Shaping a minibinder against a Paenibacillus head-tail adaptor protein

The target is a head-tail adaptor protein from Paenibacillus, possibly a single domain of it, with this sequence: MVKTNMIVKVQRHSQRYNENNNPIGDPEFQDVATGVHAFVRYVTGQLRQEEPGLLPTSTHLVRMQNTVRVLRPNDPTLSKPDRIVLNGRPYQVDAIDDIQFPGLYQIQLSEDMR

The binder is a 77-residue helical miniprotein that starts from this sequence: PDPDEVVRIIDEVAAEDYDPDEVSDKEYGRRVYRRLVERVGPGFATRELLAEVAARPRSGDAIDALWNLYQYIFHHQ

The predicted pose of the binder on its target:
Amino acid sequence: MVKTNMIVKVQRHSQRYNENNNPIGDPEFQDVATGVHAFVRYVTGQLRQEEPGLLPTSTHLVRMQNTVRVLRPNDPTLSKPDRIVLNGRPYQVDAIDDIQFPGLYQIQLSEDMR
Amino acid sequence: PDPDEVVRIIDEVAAEDYDPDEVSDKEYGRRVYRRLVERVGPGFATRELLAEVAARPRSGDAIDALWNLYQYIFHHQ
Repeated sequence: MVKTNMIVKVQRHSQRYNENNNPIGDPEFQDVATGVHAFVRYVTGQLRQEEPGLLPTSTHLVRMQNTVRVLRPNDPTLSKPDRIVLNGRPYQVDAIDDIQFPGLYQIQLSEDMR
Repeated sequence: PDPDEVVRIIDEVAAEDYDPDEVSDKEYGRRVYRRLVERVGPGFATRELLAEVAARPRSGDAIDALWNLYQYIFHHQ
């Protein structure tokens, strides 16, 4: 089982605006937090036995502090789910558990559109 | 108990080597809990104090230790 400390980024699909409140280009993923400490577990058959709520598509399970906001994939303000960037690769946020432990997230990630 | 001392103990346990293939998350949570009881007594085991600890900057290993401690206290089987 692979467990590891990582420094991650959170990205959000959003429209940029200039100083006159006019849109600049098309919406795109932008870094909303960098340098974020996280504990990452790769999803294996063993982890699925220990964590029965894992989605079939999950590739990573992430634990991080809620001082960095990650939006639920069904948040009405989003056109696309947030991403977590780890090891230079973006992964889509598919589920967030922010209820069990006040102050911490447990997040499930999947491969981004491939 | 003093949140600063609780933080220090959790960080100490998180920095220790262990065999992740032989230590389940439940067993790890129990180890953190036992260490805390030994050092500061059981009074740390409240949602309020652990939320205060969770609000402080923490490494990924300390986040994992704290998560497993919380699971042991409030969701352990």

The target site spans strands carrying N5, F39, R41, R63, Q65 and L104, and a loop carrying Q100, F101 and P102. The starting binder covers it mainly with its third and fourth helices. All structures and effects described here come from computation, not experiment. Each variant is built on, and compared with, the best design so far, called the working design.

The first variant combines D25->E and D64->N, and the predicted verdict is strongly stabilizing for binding. In the binder's second helix, D25 forms salt bridges with target K3, R41 and R63; E25 keeps only the last and adds a backbone hydrogen bond to target E50. In the fourth helix, binder N64 still rests against target F39 but exchanges a salt bridge with target R63 for a hydrogen bond. Binder P20 also gains contacts with target R41 and Q46. Neither mutation can be credited alone, and both enter the working design.

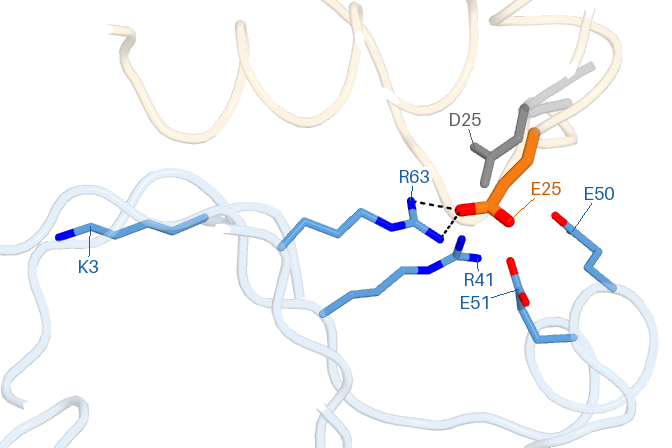
Binder D25->E, with the old side chain in gray, the new one in orange, and target K3, R41, E50, E51 and R63 in blue. Throughout, dashed lines are the polar contacts of just the one model drawn; some don't hold up in repeat predictions, and the text doesn't count them.

Introducing P57->L, R58->P and D61->N is predicted to raise binding to the target. In the loop before the binder's fourth helix, positions 57 and 58 go from glancing contact to backbone hydrogen bonds with target Q65 and H37, respectively. Binder N61 keeps the aspartate's hydrogen bonds to target T4 and N5, while binder R47 gains contacts with target Q100 and P102. A better-seated loop backbone may explain the gain. All three mutations are carried forward.

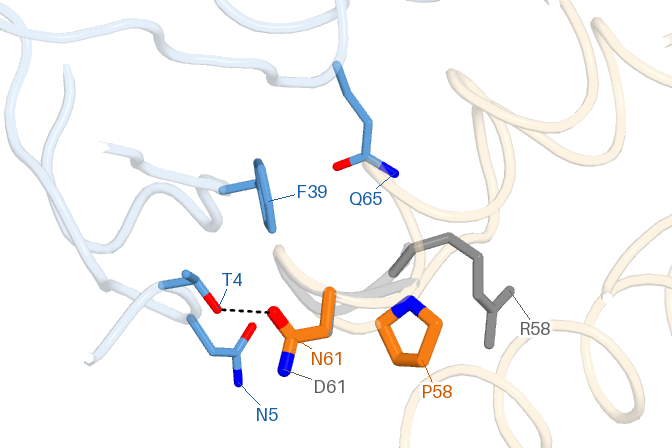
Binder D61->N and R58->P with target T4, N5, F39 and Q65.

With R47->V, I63->T and Y70->E, the complex is predicted to form far less readily, and no reliable bound arrangement emerges. In the working design, binder I63 nestles among target H37, R63, M64, Q65 and L104, while binder R47 and Y70 hold the loop around target P102. Smaller or more polar replacements probably strip away this packing, though their shares cannot be separated. The working design stands.

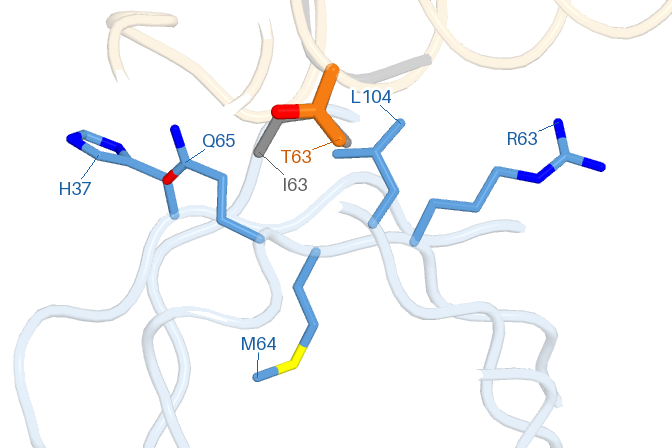
Binder I63->T, overlaid on the working design's pose, with target H37, R63, M64, Q65 and L104.

The variant with V23->I and E38->A is expected to keep about the affinity of the working design. Binder position 23 lies in a loop and position 38 in the second helix, and neither makes lasting contact with the target before or after mutation. A backbone hydrogen bond from binder D21 to target Q46 disappears at no evident cost. Neither mutation is kept.

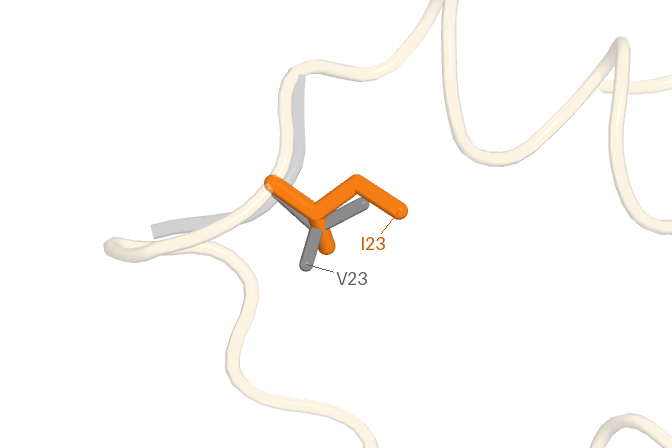
Binder V23->I, with no target residue near enough to show.

For the variant with R56->L, L57->R and N61->M, the predicted strength of binding shrinks sharply. Binder M61 lies against target T4, N5 and F39 but loses the asparagine's hydrogen bonds. The binder loop also gives up its backbone bonds to target Q65 and H37, while position 56 stays peripheral. Added nonpolar contact seems a poor substitute for these polar links, and the variant is discarded.

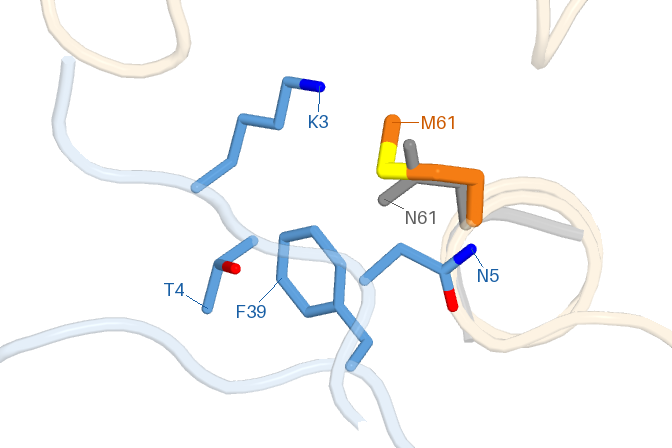
Binder N61->M with target K3, T4, N5 and F39.

If N64->D and W67->Y are tested together, the variant is predicted to come out behind the working design. Binder D64 regains its salt bridge with target R63. One helical turn along, binder Y67 preserves the tryptophan's hydrogen bond to target Q106 but no longer reaches target L104 and Y105. The smaller ring may cover this surface less well, although the reversal at position 64 could also contribute. Both mutations are dropped.

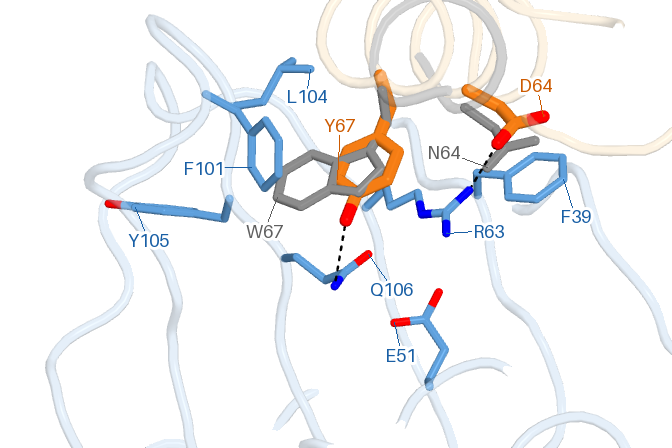
Binder W67->Y and N64->D with target F39, R63, F101, L104, Y105 and Q106.

The next variant combines Y18->F, S24->T and A51->G, and the predicted verdict is roughly neutral for binding. Binder loop residues Y18 and S24 only graze target F39 and E50, and their replacements make no lasting contact. In the binder's third helix, position 51 brushes target P102 either way. These positions appear to contribute little, and the working design is unchanged.

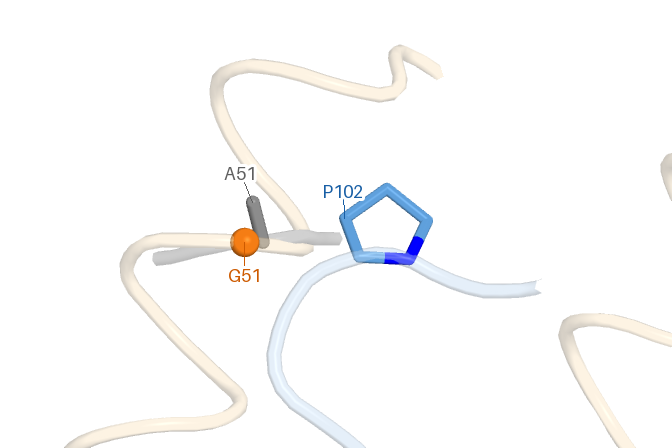
Binder A51->G with target P102.

Introducing N64->A and Q71->R is predicted to lower binding greatly. Binder A64 still touches target F39 but loses the hydrogen bond to target R63. Farther along the fourth helix, binder R71 turns the glutamine's hydrogen bond with target E51 into a salt bridge, yet also brings positive charge near target R63. Repulsion and the missing bond plausibly outweigh the new ion pair. Neither mutation is kept.

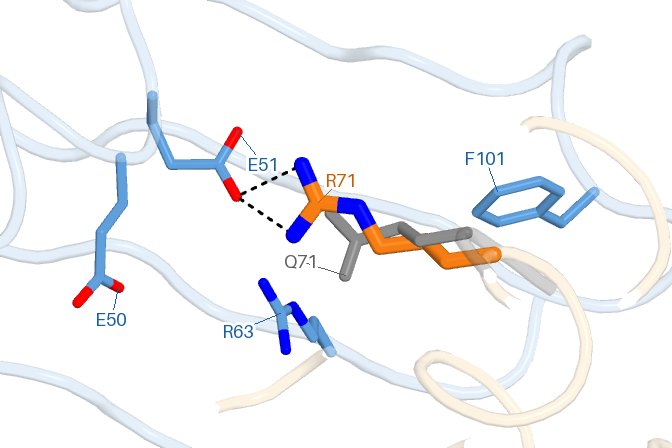
Binder Q71->R with target E50, E51, R63 and F101.

The variant with R56->Q and L57->E is expected to lose affinity for the target. Binder position 56 remains at the fringe of target Q65, but binder E57 loses the backbone hydrogen bond to that residue, and binder R47 releases target Q100 and P102. Because the bond at position 57 involves the backbone, the side chain probably acts indirectly, by altering how the loop sits. The variant is set aside.

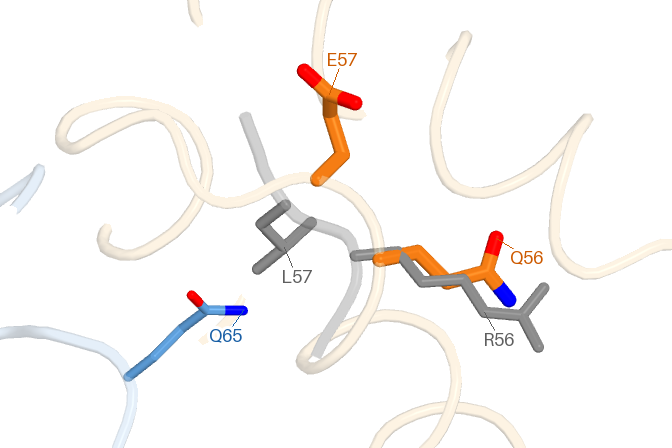
Binder L57->E and R56->Q with target Q65.

For the variant with E25->P and N64->F, the computed strength of binding shrinks greatly. Binder P25 loses the glutamate's links to target E50 and R63. Binder F64 spreads over target V2, T4 and F39 but offers target R63 no hydrogen bond. That arginine thus loses two polar partners at once, a likely source of the decline. The working design stands.

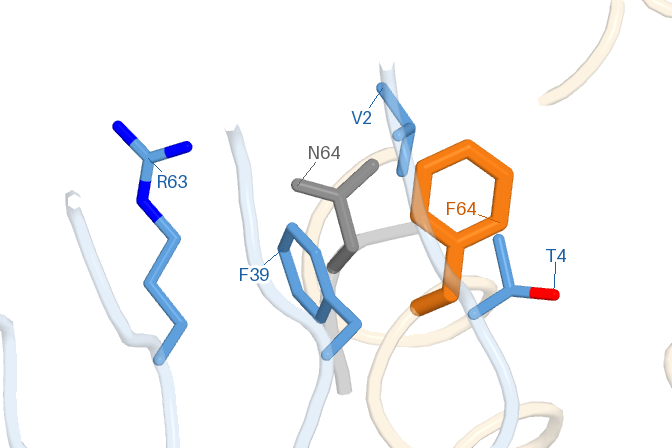
Binder N64->F with target V2, T4, F39 and R63.

If E25->Q, N64->I and Q71->Y are tested together, the variant is expected to fall far behind the working design. Uncharged binder Q25 loses the salt bridge to target R63, and binder I64 touches that arginine without hydrogen bonding. Binder Y71 loses the bond to target E51 and only skims target F101. This charged patch appears to need polar partners in the right places, and the mutations are dropped.

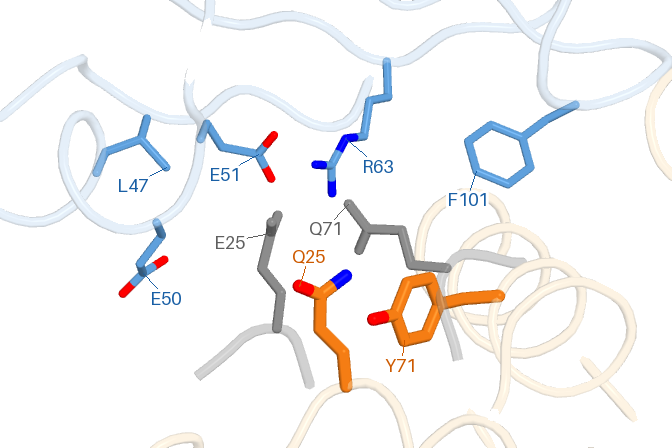
Binder E25->Q and Q71->Y with target L47, E50, E51, R63 and F101.

With A54->K and N64->L, the complex is predicted to form much less readily, and the binder cannot be placed with confidence. In the working design, A54 of the binder's third helix fits against target G103 and L104, where lysine may be too bulky. Leucine at binder position 64 lacks the amide that bonds to target R63. Either could be responsible, and neither is kept.

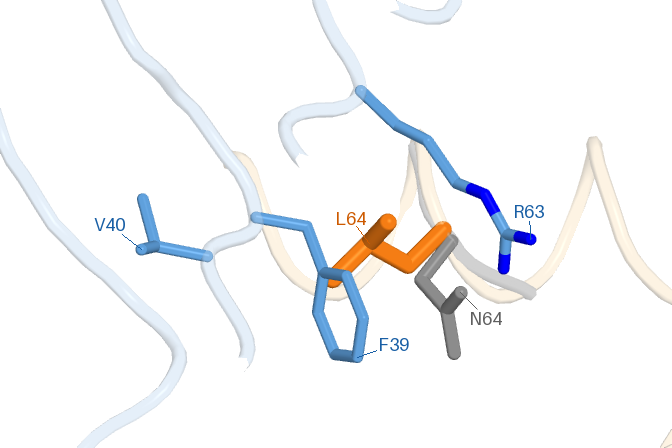
Binder N64->L, overlaid on the working design's pose, with target F39, V40 and R63.

Another variant combines L57->K, P58->A and N64->S, and the predicted verdict is strongly destabilizing for binding. Binder S64 retains both the contact with target F39 and the hydrogen bond to target R63. The binder loop, however, loses its backbone bonds to target Q65 and H37, and binder R47 lets go of target Q100 and P102. This points toward the loop mutations without clearing the serine. The variant is discarded.

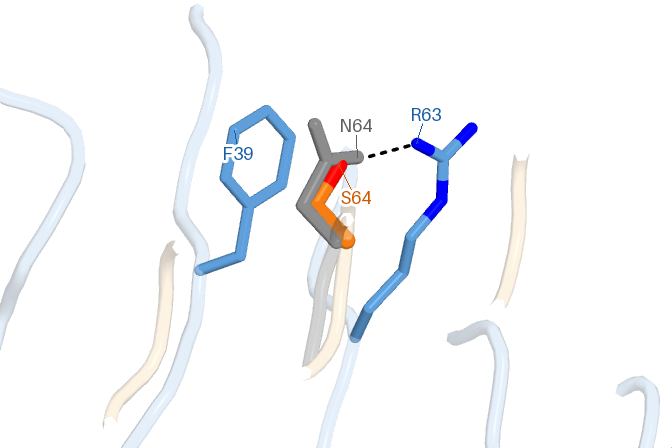
Binder N64->S with target F39 and R63.

Introducing Y18->N and P58->N is predicted to leave binding essentially intact. Binder position 18 loses only a faint contact with target F39, and binder N58 maintains the backbone hydrogen bond to target H37, so proline itself seems dispensable. Binder D21 loses its links to target R41 and Q46 without apparent penalty, suggesting that these are secondary. The working design is unchanged.

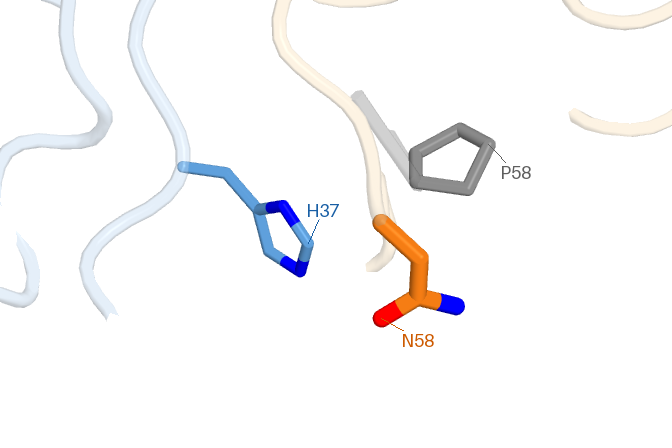
Binder P58->N with target H37.

The variant with L57->I and N61->V is expected to lose much of its affinity for the target. Binder I57 preserves the backbone bond to target Q65, whereas binder V61 merely leans on target N5, with the hydrogen bonds to target T4 and N5 gone. Valine, nonpolar and poorly suited to helices, is the likelier cause, consistent with the earlier methionine variant. Both mutations are dropped.

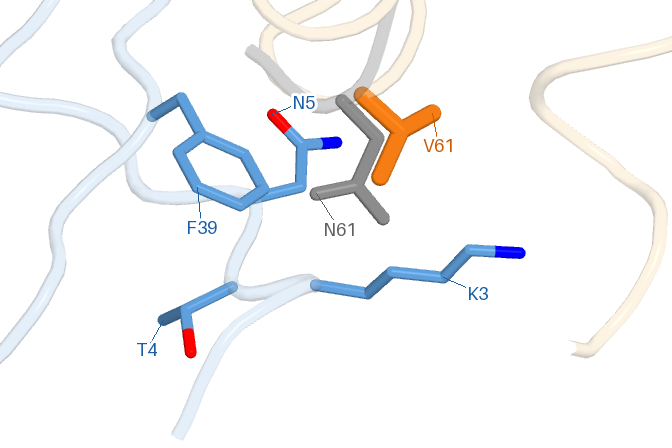
Binder N61->V with target K3, T4, N5 and F39.

For the variant with N64->K and N68->K, the modelled strength of binding shrinks steeply, and no dependable complex is found. In the working design, binder N64 bonds to target R63 and binder N68, one turn away, just reaches it. Two lysines here would probably crowd and repel the arginine. The working design stands.

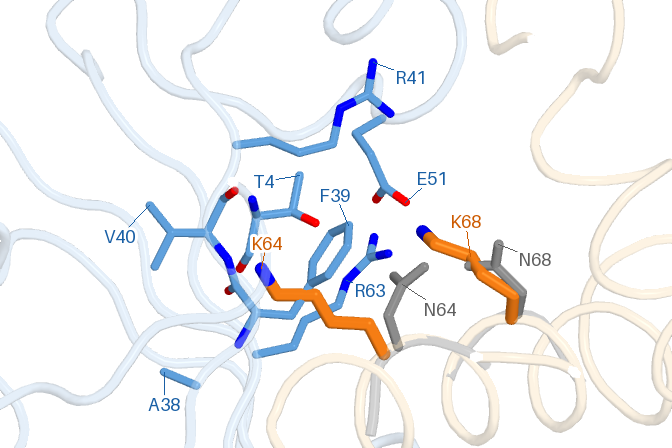
Binder N64->K and N68->K, overlaid on the working design's pose, with target residues including F39, R41, E51 and R63.

If Y18->I and Y70->W are tested together, the variant is predicted to trail the working design. Binder position 18 has tolerated other replacements, so suspicion falls on position 70 in the fourth helix. Binder W70 still covers target F101 and P102 but loses target L104, and its hydrogen bond shifts from the backbone of target P102 to that of Q100. The larger ring apparently fits less well, and neither mutation is kept.

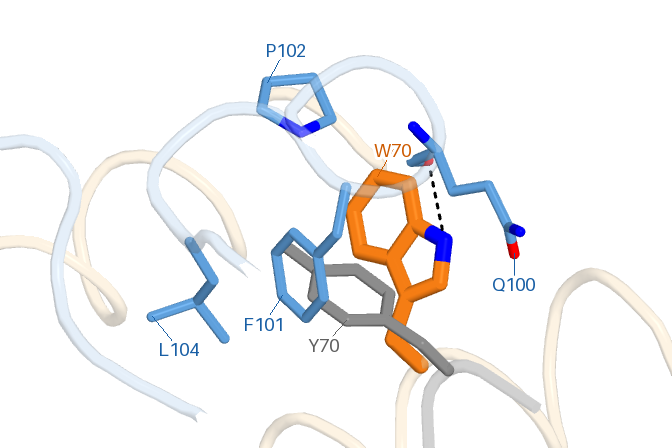
Binder Y70->W with target Q100, F101, P102 and L104.

With A51->I, L66->F and W67->E, the complex is predicted to form far less readily. Binder I51 settles against target P102, and binder F66 meets target L104 as the leucine does. Binder E67 gains a salt bridge with target R63 but abandons target L104, Y105 and Q106. Loss of the broad indole ring is the likeliest explanation, echoing the tyrosine variant at this position. The variant is discarded.

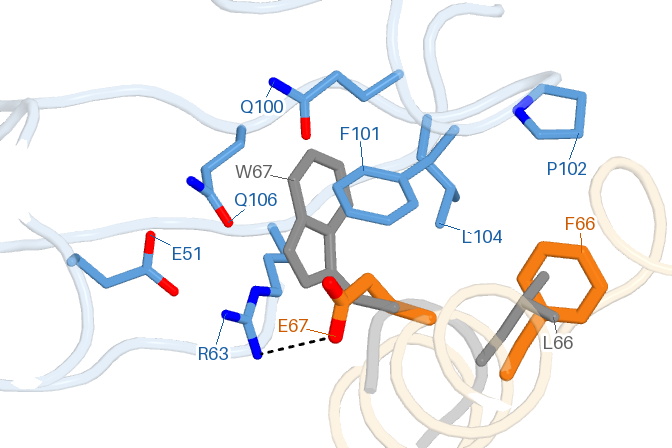
Binder W67->E and L66->F with target residues including R63, F101, L104 and Q106.

The best design overall carries D25->E, P57->L, R58->P, D61->N and D64->N. It is predicted to bind far better than the start, with a confidently modelled interface, and has this sequence: PDPDEVVRIIDEVAAEDYDPDEVSEKEYGRRVYRRLVERVGPGFATRELLAEVAARLPSGNAINALWNLYQYIFHHQ

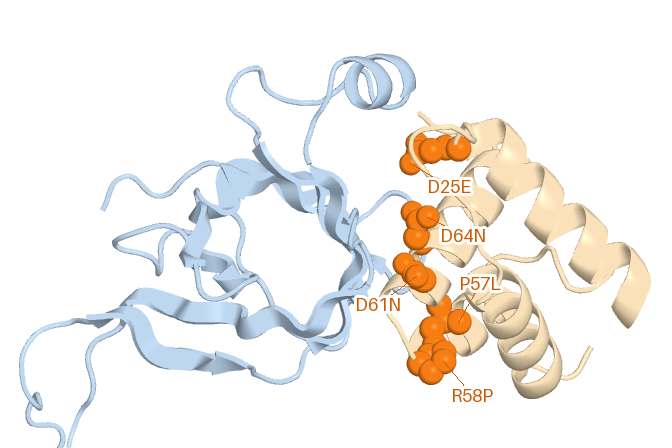
The final complex, with the target in pale blue, the binder in pale orange, and side chains that differ from the start as orange spheres.

The predictions favor a binder whose fourth helix lays large hydrophobic side chains across the target: I63 against target M64, Q65 and L104, W67 reaching from target R63 and F101 to Q106, and Y70 against target F101 and P102. Around this core they favor neutral amides, with binder N61 bonding to target T4 and N5, binder N64 to target R63, and binder Q71 to target E51. An acidic residue at binder position 25 pairs with target R63, binder R47 holds target Q100 and P102, and a small residue at binder position 54 fits beside target G103. The binder loop fares best with leucine at 57 and proline or asparagine at 58, which preserve backbone bonds to target Q65 and H37.

Because the mutations come in groups, these preferences remain inferences. The predictions argue against positive charge near target R63, nonpolar residues at binder positions 61 and 64, charged residues at binder position 57, and smaller or more polar side chains in the hydrophobic core. Binder positions 18, 23, 24 and 38 appear freer to vary.